The surface this nanobody covered on its target, a DUF3775 domain-containing protein from Paracoccaceae, was a patch of helices and loops where aromatic side chains lay among charged and polar ones. The structures and all changes in binding described here were computed, so take them as plausible guesses that no experiment has checked.

Target sequence: MPEIHPDIVAQVILLAREAEDSGSSTARAELSAFIAGLTEDDALALVAIAWIGRESFAPEEWDEALSTARDEARSPTESYLAGLPQLAGYLEDGLEALGISAGEAEEDLM

Starting nanobody: QVQLVESGGGLVQVGGSLRLSCVVSGSEGPLKLIGWYRQAPGKRREMVADINSNGYTIYAGSVKGRFTISRDNAKKTSYLQMNNVKPEDTGVYYCRLDQDGDYWGQGTQVTVSS

Here is the predicted structure of the unmutated complex.
């Protein structure tokens, strides 16, 4: 199960949705900067959640997804995540698959 | 319509090399996220590699150091270079495009023989 706080994931979802909706380089830079300010463990958890939402891993494969993300620390995680075309949707679907309420977290932040 | 067509599969000896190609047609704008997945008989489809629009890559641990994903944006094509192949690399290899939605190719068979 992910140890990242749901509020952090919800904030990334909001930033990602703004970047996706606007197509703005400024919004994408804000998303990237927010992720870059997270701990390494939180940033890797975001990657694993997104992969589960993409169905690259099943929710029961959480440990495998996290291990794969950690092994690929060659590229900055924020650059990878900011380049995902459907990051907001991936994270929402990943949270749902893991049994975490994405909608309530987003509403609390808005 | 967006279509993905994989090619380059076939029979390869243990320790050998093979290059897979995925040609994307019908998409609008530059390709965003391209991935390769594989499925062995009786197993779940698993991620092999991803490459995003900026060229950042991620590999499954089982193929890291042996496989290389690349892309040619002008040809809307991704390549998977498979080196030092092992019997566990046998399976159907699928190309995936994440763009406005998720698109998959039909798959190409790779069989590693001793």
């Amino acid at each position: 199960m992910p140890e990242i706080h749901p509020d952090i994931v919800a904030q990334v979802i909001l930033l990602a949705r703004e970047a996706e909706d606007s197509g703005s380089s400024t919004a994408r830079a804000e998303l990237s900067a927010f992720i870059a300010g997270l701990t390494e463990d939180d940033a890797l958890a975001l990657v694993a959640i997104a992969w589960i939402g993409r169905e690259s891993f099943a929710p029961e494969e959480w440990d495998e997804a996290l291990s794969t993300a950690r092994d690929e620390a060659r590229s900055p995680t924020e650059s990878y995540l900011a380049g995902l075309p459907q990051l907001a949707g991936y994270l929402e679907d990943g949270l749902e698959a893991l049994g975490i309420s994405a909608g309530e977290a987003e509403e609390d932040l808005m | 319509q967006v279509q993905l067509v994989e090619s380059g599969g076939g029979l390869v000896q243990v320790g050998g090399s093979l290059r897979l190609s995925c040609v994307v047609s019908g998409s609008e704008g530059p390709l965003k996220l391209i991935g390769w997945y594989r499925q062995a008989p009786g197993k779940r489809r698993e991620m092999v590699a991803d490459i995003n629009s900026n060229g950042y890559t991620i590999y499954a641990g089982s193929v890291k150091g042996r496989f290389t994903i690349s892309r040619d944006n002008a040809k809307k094509t991704s390549y998977l270079q498979m080196n030092n192949v092992k019997p566990e690399d046998t399976g159907v290899y699928y190309c995936r495009l994440d763009q406005d939605g998720d698109y998959w190719g039909q798959g190409t068979q790779v069989t590693v023989s001793s």

Numbering runs sequentially along each chain, with no antibody scheme. Every swap was in the nanobody, and each trial was compared with the parent sequence, meaning the best design up to that point.

Trial 1 was D50Q, and predicted binding was far weaker. In CDR2, D50 had formed a salt bridge with target R54 and a hydrogen bond to target Y80. With glutamine, no reliable pose emerged. Glutamine is both neutral and longer, so the lost charge, the changed reach or both could have been responsible.

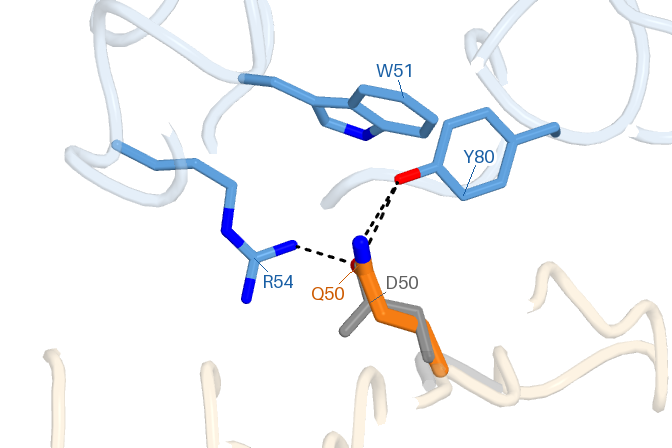
D50Q beside target W51, R54 and Y80, with the old side chain in gray, the new one in orange and target residues in blue. Only one of the repeated predictions is pictured each time, with dashes for its possible hydrogen bonds; the text goes by what most predictions agree on, which may be fewer bonds.

Trial 2, R96Q/G101N in CDR3, was predicted to diminish binding. R96 had lain against target R54 and hydrogen-bonded to its backbone, despite their shared positive charge, while G101 only grazed target Q86. The variant's placement was uncertain. I suspect the loss of the arginine, though the swaps were not separated.

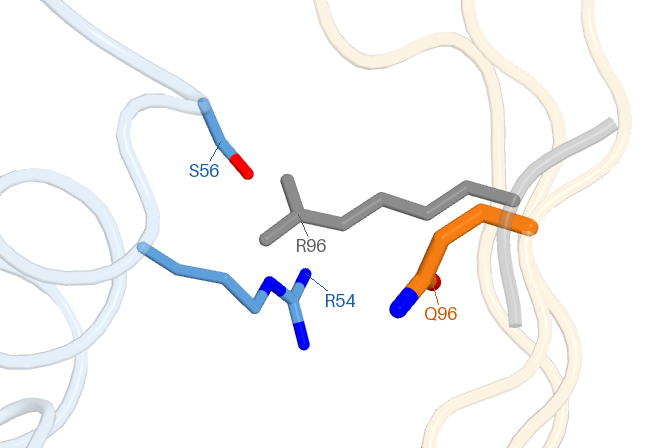
R96Q with target R54 and S56.

In trial 3, L33D/D102N left predicted binding about level. Position 33 in CDR1 traded packing on target L84 and P85 for a salt bridge to target R54, and position 102 in CDR3 moved its hydrogen bond from target Q86 to Y90. Nanobody N52 and Y56 also picked up contacts. Gains and losses may have cancelled, and the parent stayed.

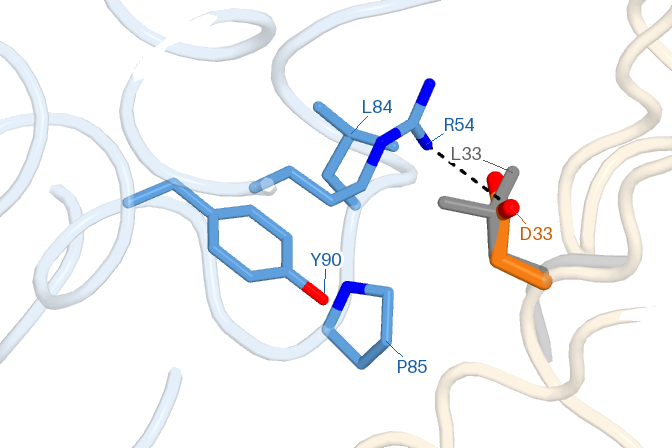
L33D among target R54, L84, P85 and Y90.

Trial 4 combined Y56T/Y59L/R96N, and the modelled interaction got weaker. In CDR2, Y56 had only brushed target P76, and Y59 had made a backbone hydrogen bond to target E72. R96 had been in contact with target R54. No dependable pose remained to show which swap mattered, although replacing R96 was a feature shared with trial 2.

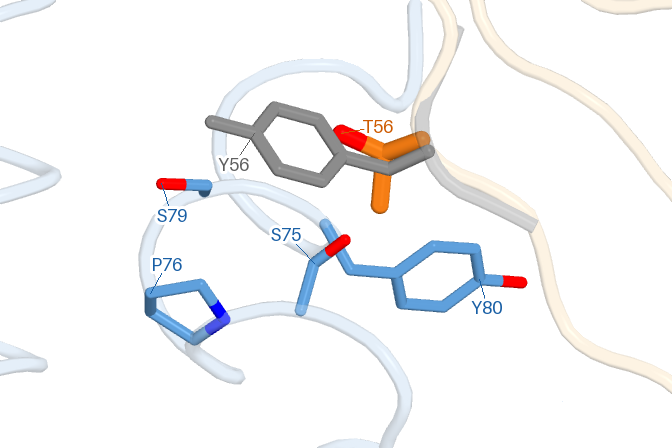
Y56T near target S75, P76, S79 and Y80.

With K32L/I58V/D100F in trial 5, predicted binding was weaker. K32 in CDR1 had rested on target P85, I58 in CDR2 had nestled against target W51, E72 and Y80, and D100 in CDR3 had hardly reached target Q86. The variant could not be placed with confidence. Turning two charged residues hydrophobic may have suited the polar area around Q86 poorly.

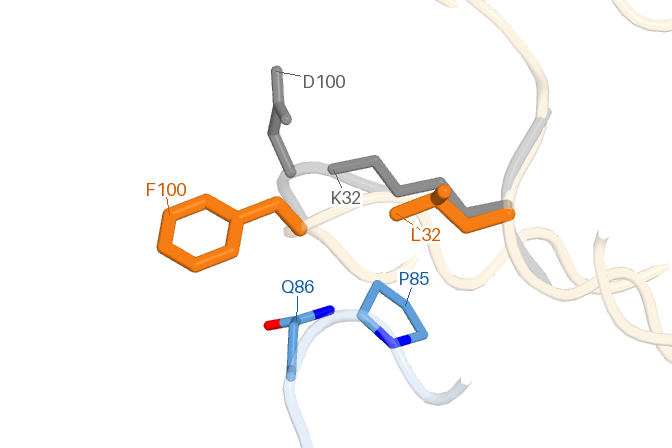
D100F and K32L by target P85 and Q86, with the variant laid onto the earlier pose.

Trial 6, Q99N, made no real difference to predicted binding. Either amide at this CDR3 position merely skimmed target P85 and Q86, which probably explains the tolerance. Elsewhere, nanobody D98 replaced D102 as a hydrogen-bond partner of target Q86, and nanobody K64 lost its salt bridge to target E72. The swap was not kept.

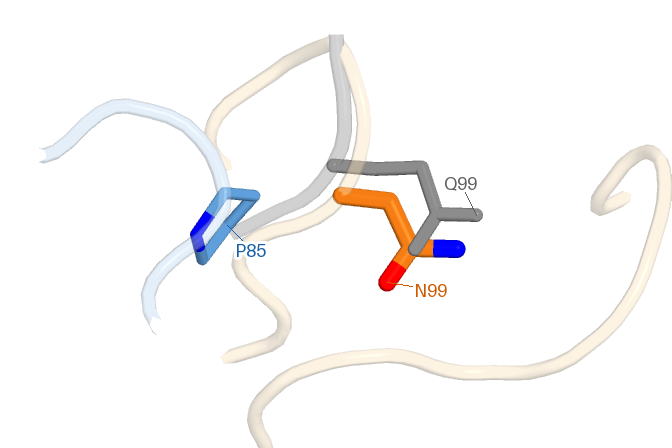
Q99N next to target P85.

Trial 7, D50N/D98I, was predicted to diminish binding sharply. Both aspartates had formed salt bridges with target R54, and D98 in CDR3 had also hydrogen-bonded to and packed against target Y90. Without them there was no trustworthy pose, plausibly because the arginine had lost its acidic partners.

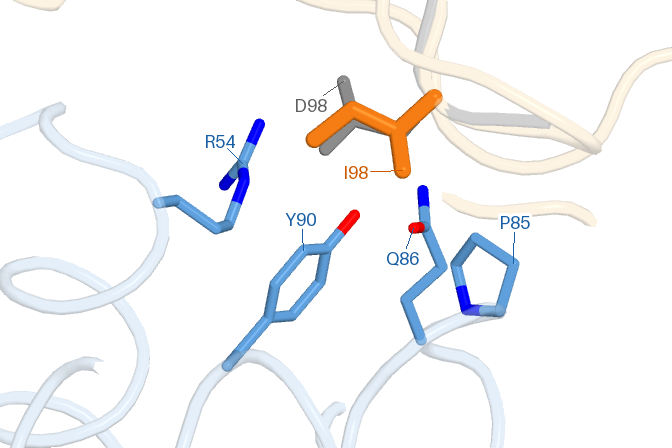
D98I with target R54, P85, Q86 and Y90, the variant laid onto the earlier pose.

Trial 8 was I58V alone, and the modelled interaction got stronger. Valine, one methyl group smaller, touched the same target residues, W51, E72 and Y80, while nanobody framework R44 gained contact with target E61. The binder may have seated a little differently, but the contacts gave no clear explanation. This became the parent sequence.

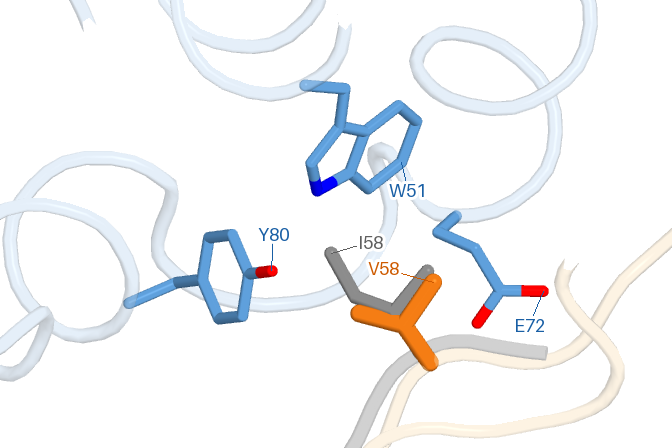
I58V against target W51, E72 and Y80.

For L33W in trial 9, predicted binding was weaker. Leucine had packed on target L84 and P85, whereas tryptophan hydrogen-bonded to target E72 with the nanobody in a different pose. The large indole probably could not fit the space the leucine had occupied.

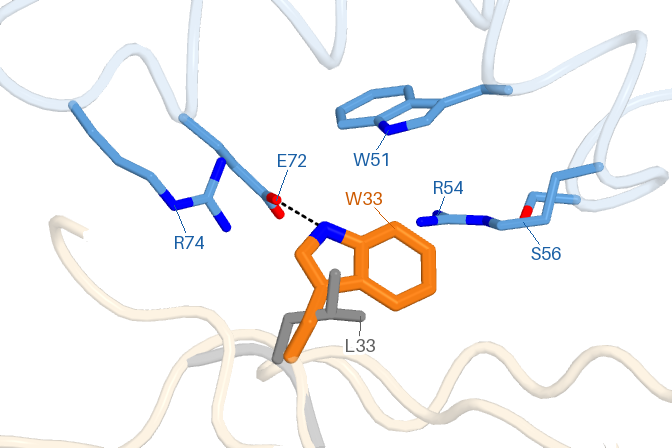
L33W with target W51, R54, S56, E72 and R74, the old binder laid onto the new pose.

Trial 10 brought in L33E/R96E, and the modelled interaction got much weaker. The parent's L33 packing on target L84 and P85 and its R96 contacts with target R54 gave way to an uncertain pose. An acid at 33 had been tolerated in trial 3, so I lean toward blaming the charge reversal at 96, near the target's acidic E55.

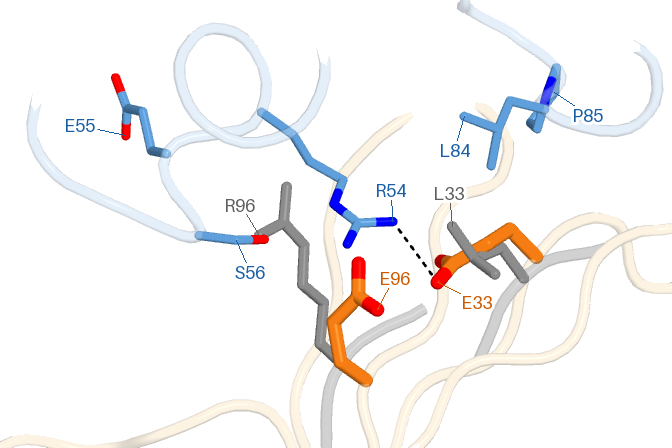
L33E and R96E around target R54, E55, S56, L84 and P85.

Trial 11, N52D/Y56F/V58I in CDR2, was predicted to boost binding. F56 kept the tyrosine's packing on target S75 and Y80 and added R74. D52, like the asparagine, only grazed target Y80, and I58 had the same partners as valine. Nanobody D50 lost its hydrogen bond to Y80, so the contacts changed in both directions and singled out no swap. All three were carried forward.

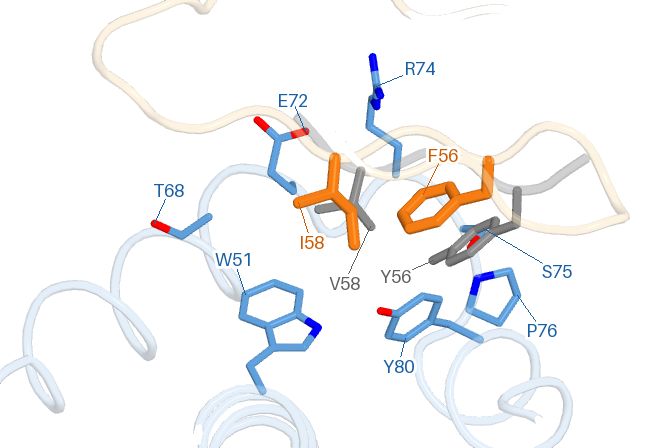
Y56F and V58I with target W51, T68, E72, R74, S75, P76 and Y80.

In trial 12, D52S weakened predicted binding. The aspartate had only a marginal contact with target Y80, and serine had no stable one. Nanobody F56 lost its packing on target R74, although new polar contacts appeared elsewhere. D52 may have helped through its charge or by shaping CDR2, which its direct contacts would not reveal.

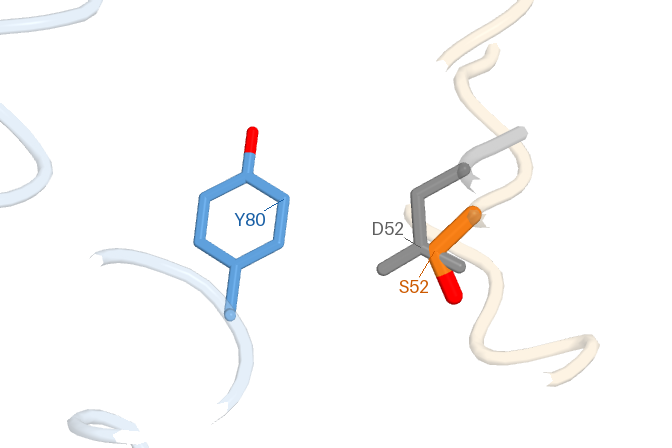
D52S near target Y80.

Trial 13 was D98F, and predicted binding fell. Phenylalanine packed on target R54 and Y90 but could form neither the aspartate's salt bridge to the first nor its hydrogen bond to the second. Nanobody Y37 also lost its hydrogen bond to R54. Added hydrophobic contact apparently did not compensate for these polar interactions.

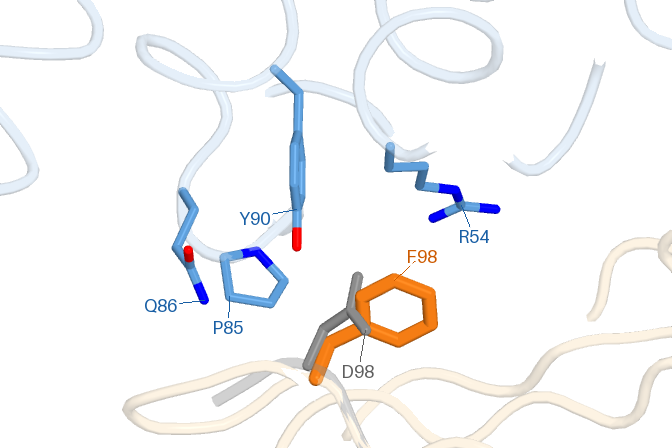
D98F among target R54, P85, Q86 and Y90.

With D50N alone in trial 14, the modelled interaction got far weaker. The salt bridge to target R54 dwindled to a glancing contact. Asparagine is nearly the same size and shape as aspartate, so this result, together with D50Q, pointed to the negative charge as the essential feature.

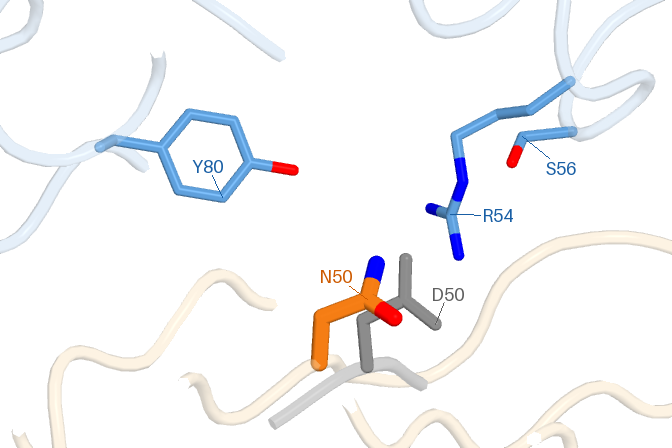
D50N with target R54, S56 and Y80.

Trial 15 combined F56Y/G101E/D102S, and predicted binding was stronger. The restored tyrosine packed on target Y80. E101 kept glycine's backbone hydrogen bond to target Q86, and S102 hydrogen-bonded to Q86 as aspartate had. Nanobody Q99 gained a backbone hydrogen bond there too, and L33 gained packing on target R54. CDR3 may have settled better against Q86, though no swap was isolated. The set joined the parent sequence.

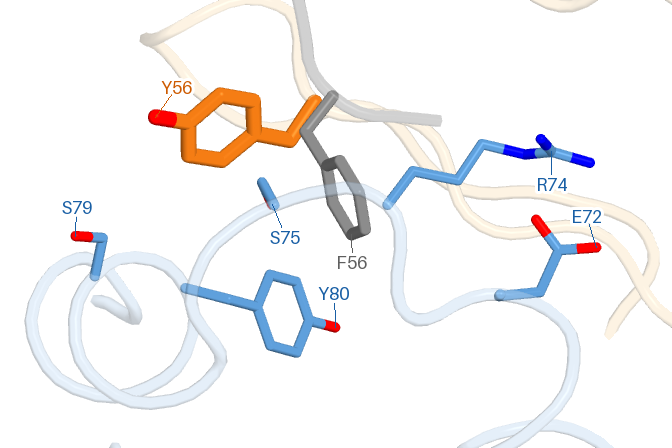
F56Y beside target E72, R74, S75, S79 and Y80.

In trial 16, K32N/I58V strengthened the modelled interaction. N32 rested on target P85 as lysine had. V58 kept target W51 but let go of E72 and Y80, while nanobody Y56 gained packing on E72. Valine had helped by itself in trial 8, but on a different background, so the credit here remained unclear. Both swaps were kept.

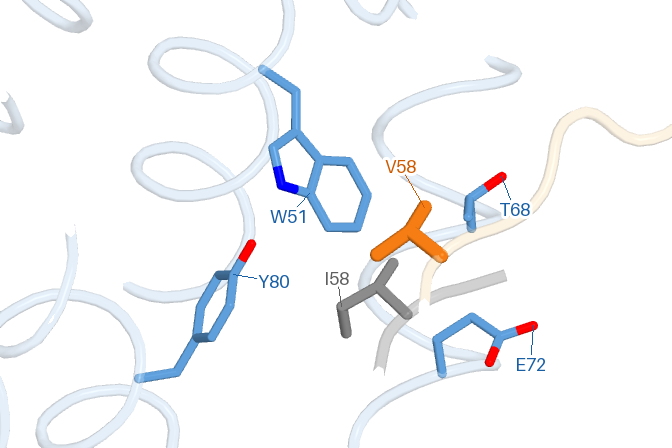
I58V with target W51, T68, E72 and Y80.

Trial 17, Y56W/S102G, left predicted binding much weaker. In this parent, Y56 had packed on target E72, R74 and Y80 and hydrogen-bonded to the E72 backbone. Tryptophan lost that bond and lay on target A73, S75 and Y80. Glycine, lacking serine's hydroxyl, lost the hydrogen bond to target Q86, and nanobody R96 lost its bond to the target R54 backbone. Either swap could have loosened the fit.

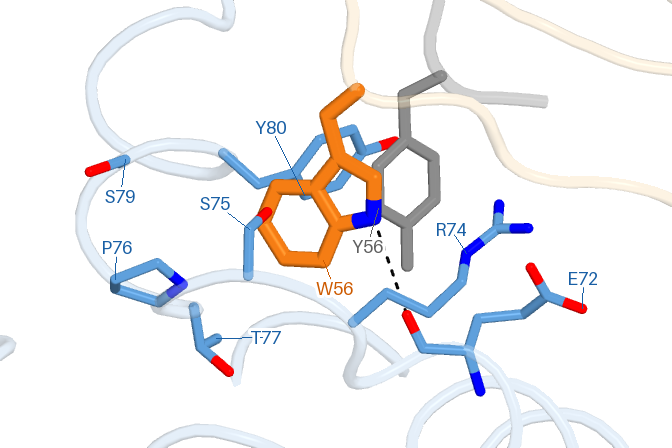
Y56W among target E72, R74, S75, P76, T77, S79 and Y80.

Trial 18, N32D, was predicted to boost binding. Aspartate stayed on target P85 and added a hydrogen bond to target Q86, whose amide is a suitable donor for a carboxylate. The pose also shifted. Nanobody R44 formed a salt bridge with target E60, and nanobody Y37 and N54 hydrogen-bonded to the backbone of target E55 and G83, respectively, while Y56 let go of target E72. The benefit may therefore have extended beyond the local bond, and the swap was kept.

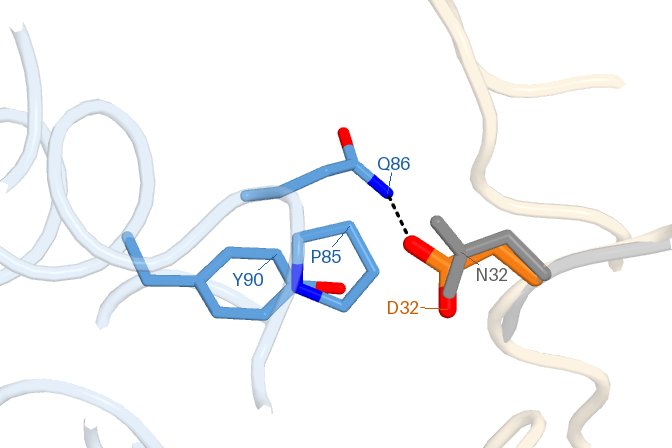
N32D with target P85, Q86 and Y90, the old binder laid onto the new pose.

That variant was the best overall, with a confidently modelled interface and far stronger predicted binding than the start. Its net changes were K32D/N52D/I58V/G101E/D102S.

Final nanobody: QVQLVESGGGLVQVGGSLRLSCVVSGSEGPLDLIGWYRQAPGKRREMVADIDSNGYTVYAGSVKGRFTISRDNAKKTSYLQMNNVKPEDTGVYYCRLDQDESYWGQGTQVTVSS

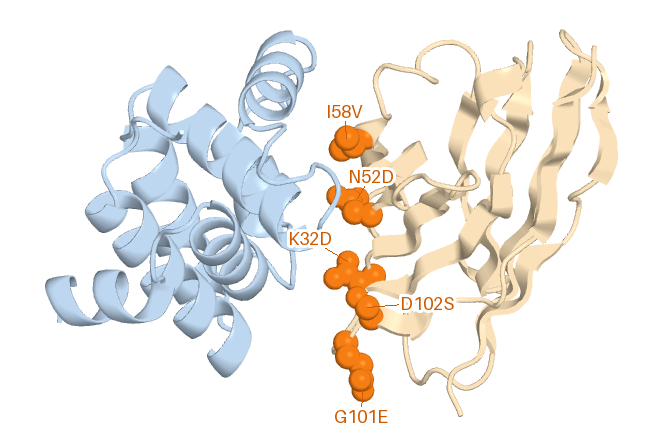
The final complex, with the target in pale blue, the binder in pale orange and side chains that differ from the start as orange spheres.

Above all, the predictions favored an aspartate at nanobody position 50 to pair with target R54. At the target's P85 and Q86, they favored a short acid at nanobody 32 and backbone hydrogen bonds from CDR3. Aspartate was also preferred over serine at 52 and over phenylalanine at 98, although D98 had lost its salt bridge in the final pose.

Packing was best served by moderate sizes: valine or isoleucine at 58 against target W51, tyrosine or phenylalanine at 56 against target R74 and Y80, and leucine at 33, which ended up on target R54. In the final model, nanobody R44, K64 and R96 paired with target E60, E72 and E55, respectively. R96 looked worth keeping, since every variant replacing it had weaker predicted binding, though it was never changed alone.

The predictions argued most clearly against neutral amides at 50, and also against bulky aromatics at 33 or 98. Tryptophan at 56 and glycine at 102 were suspect too, but were only tried together.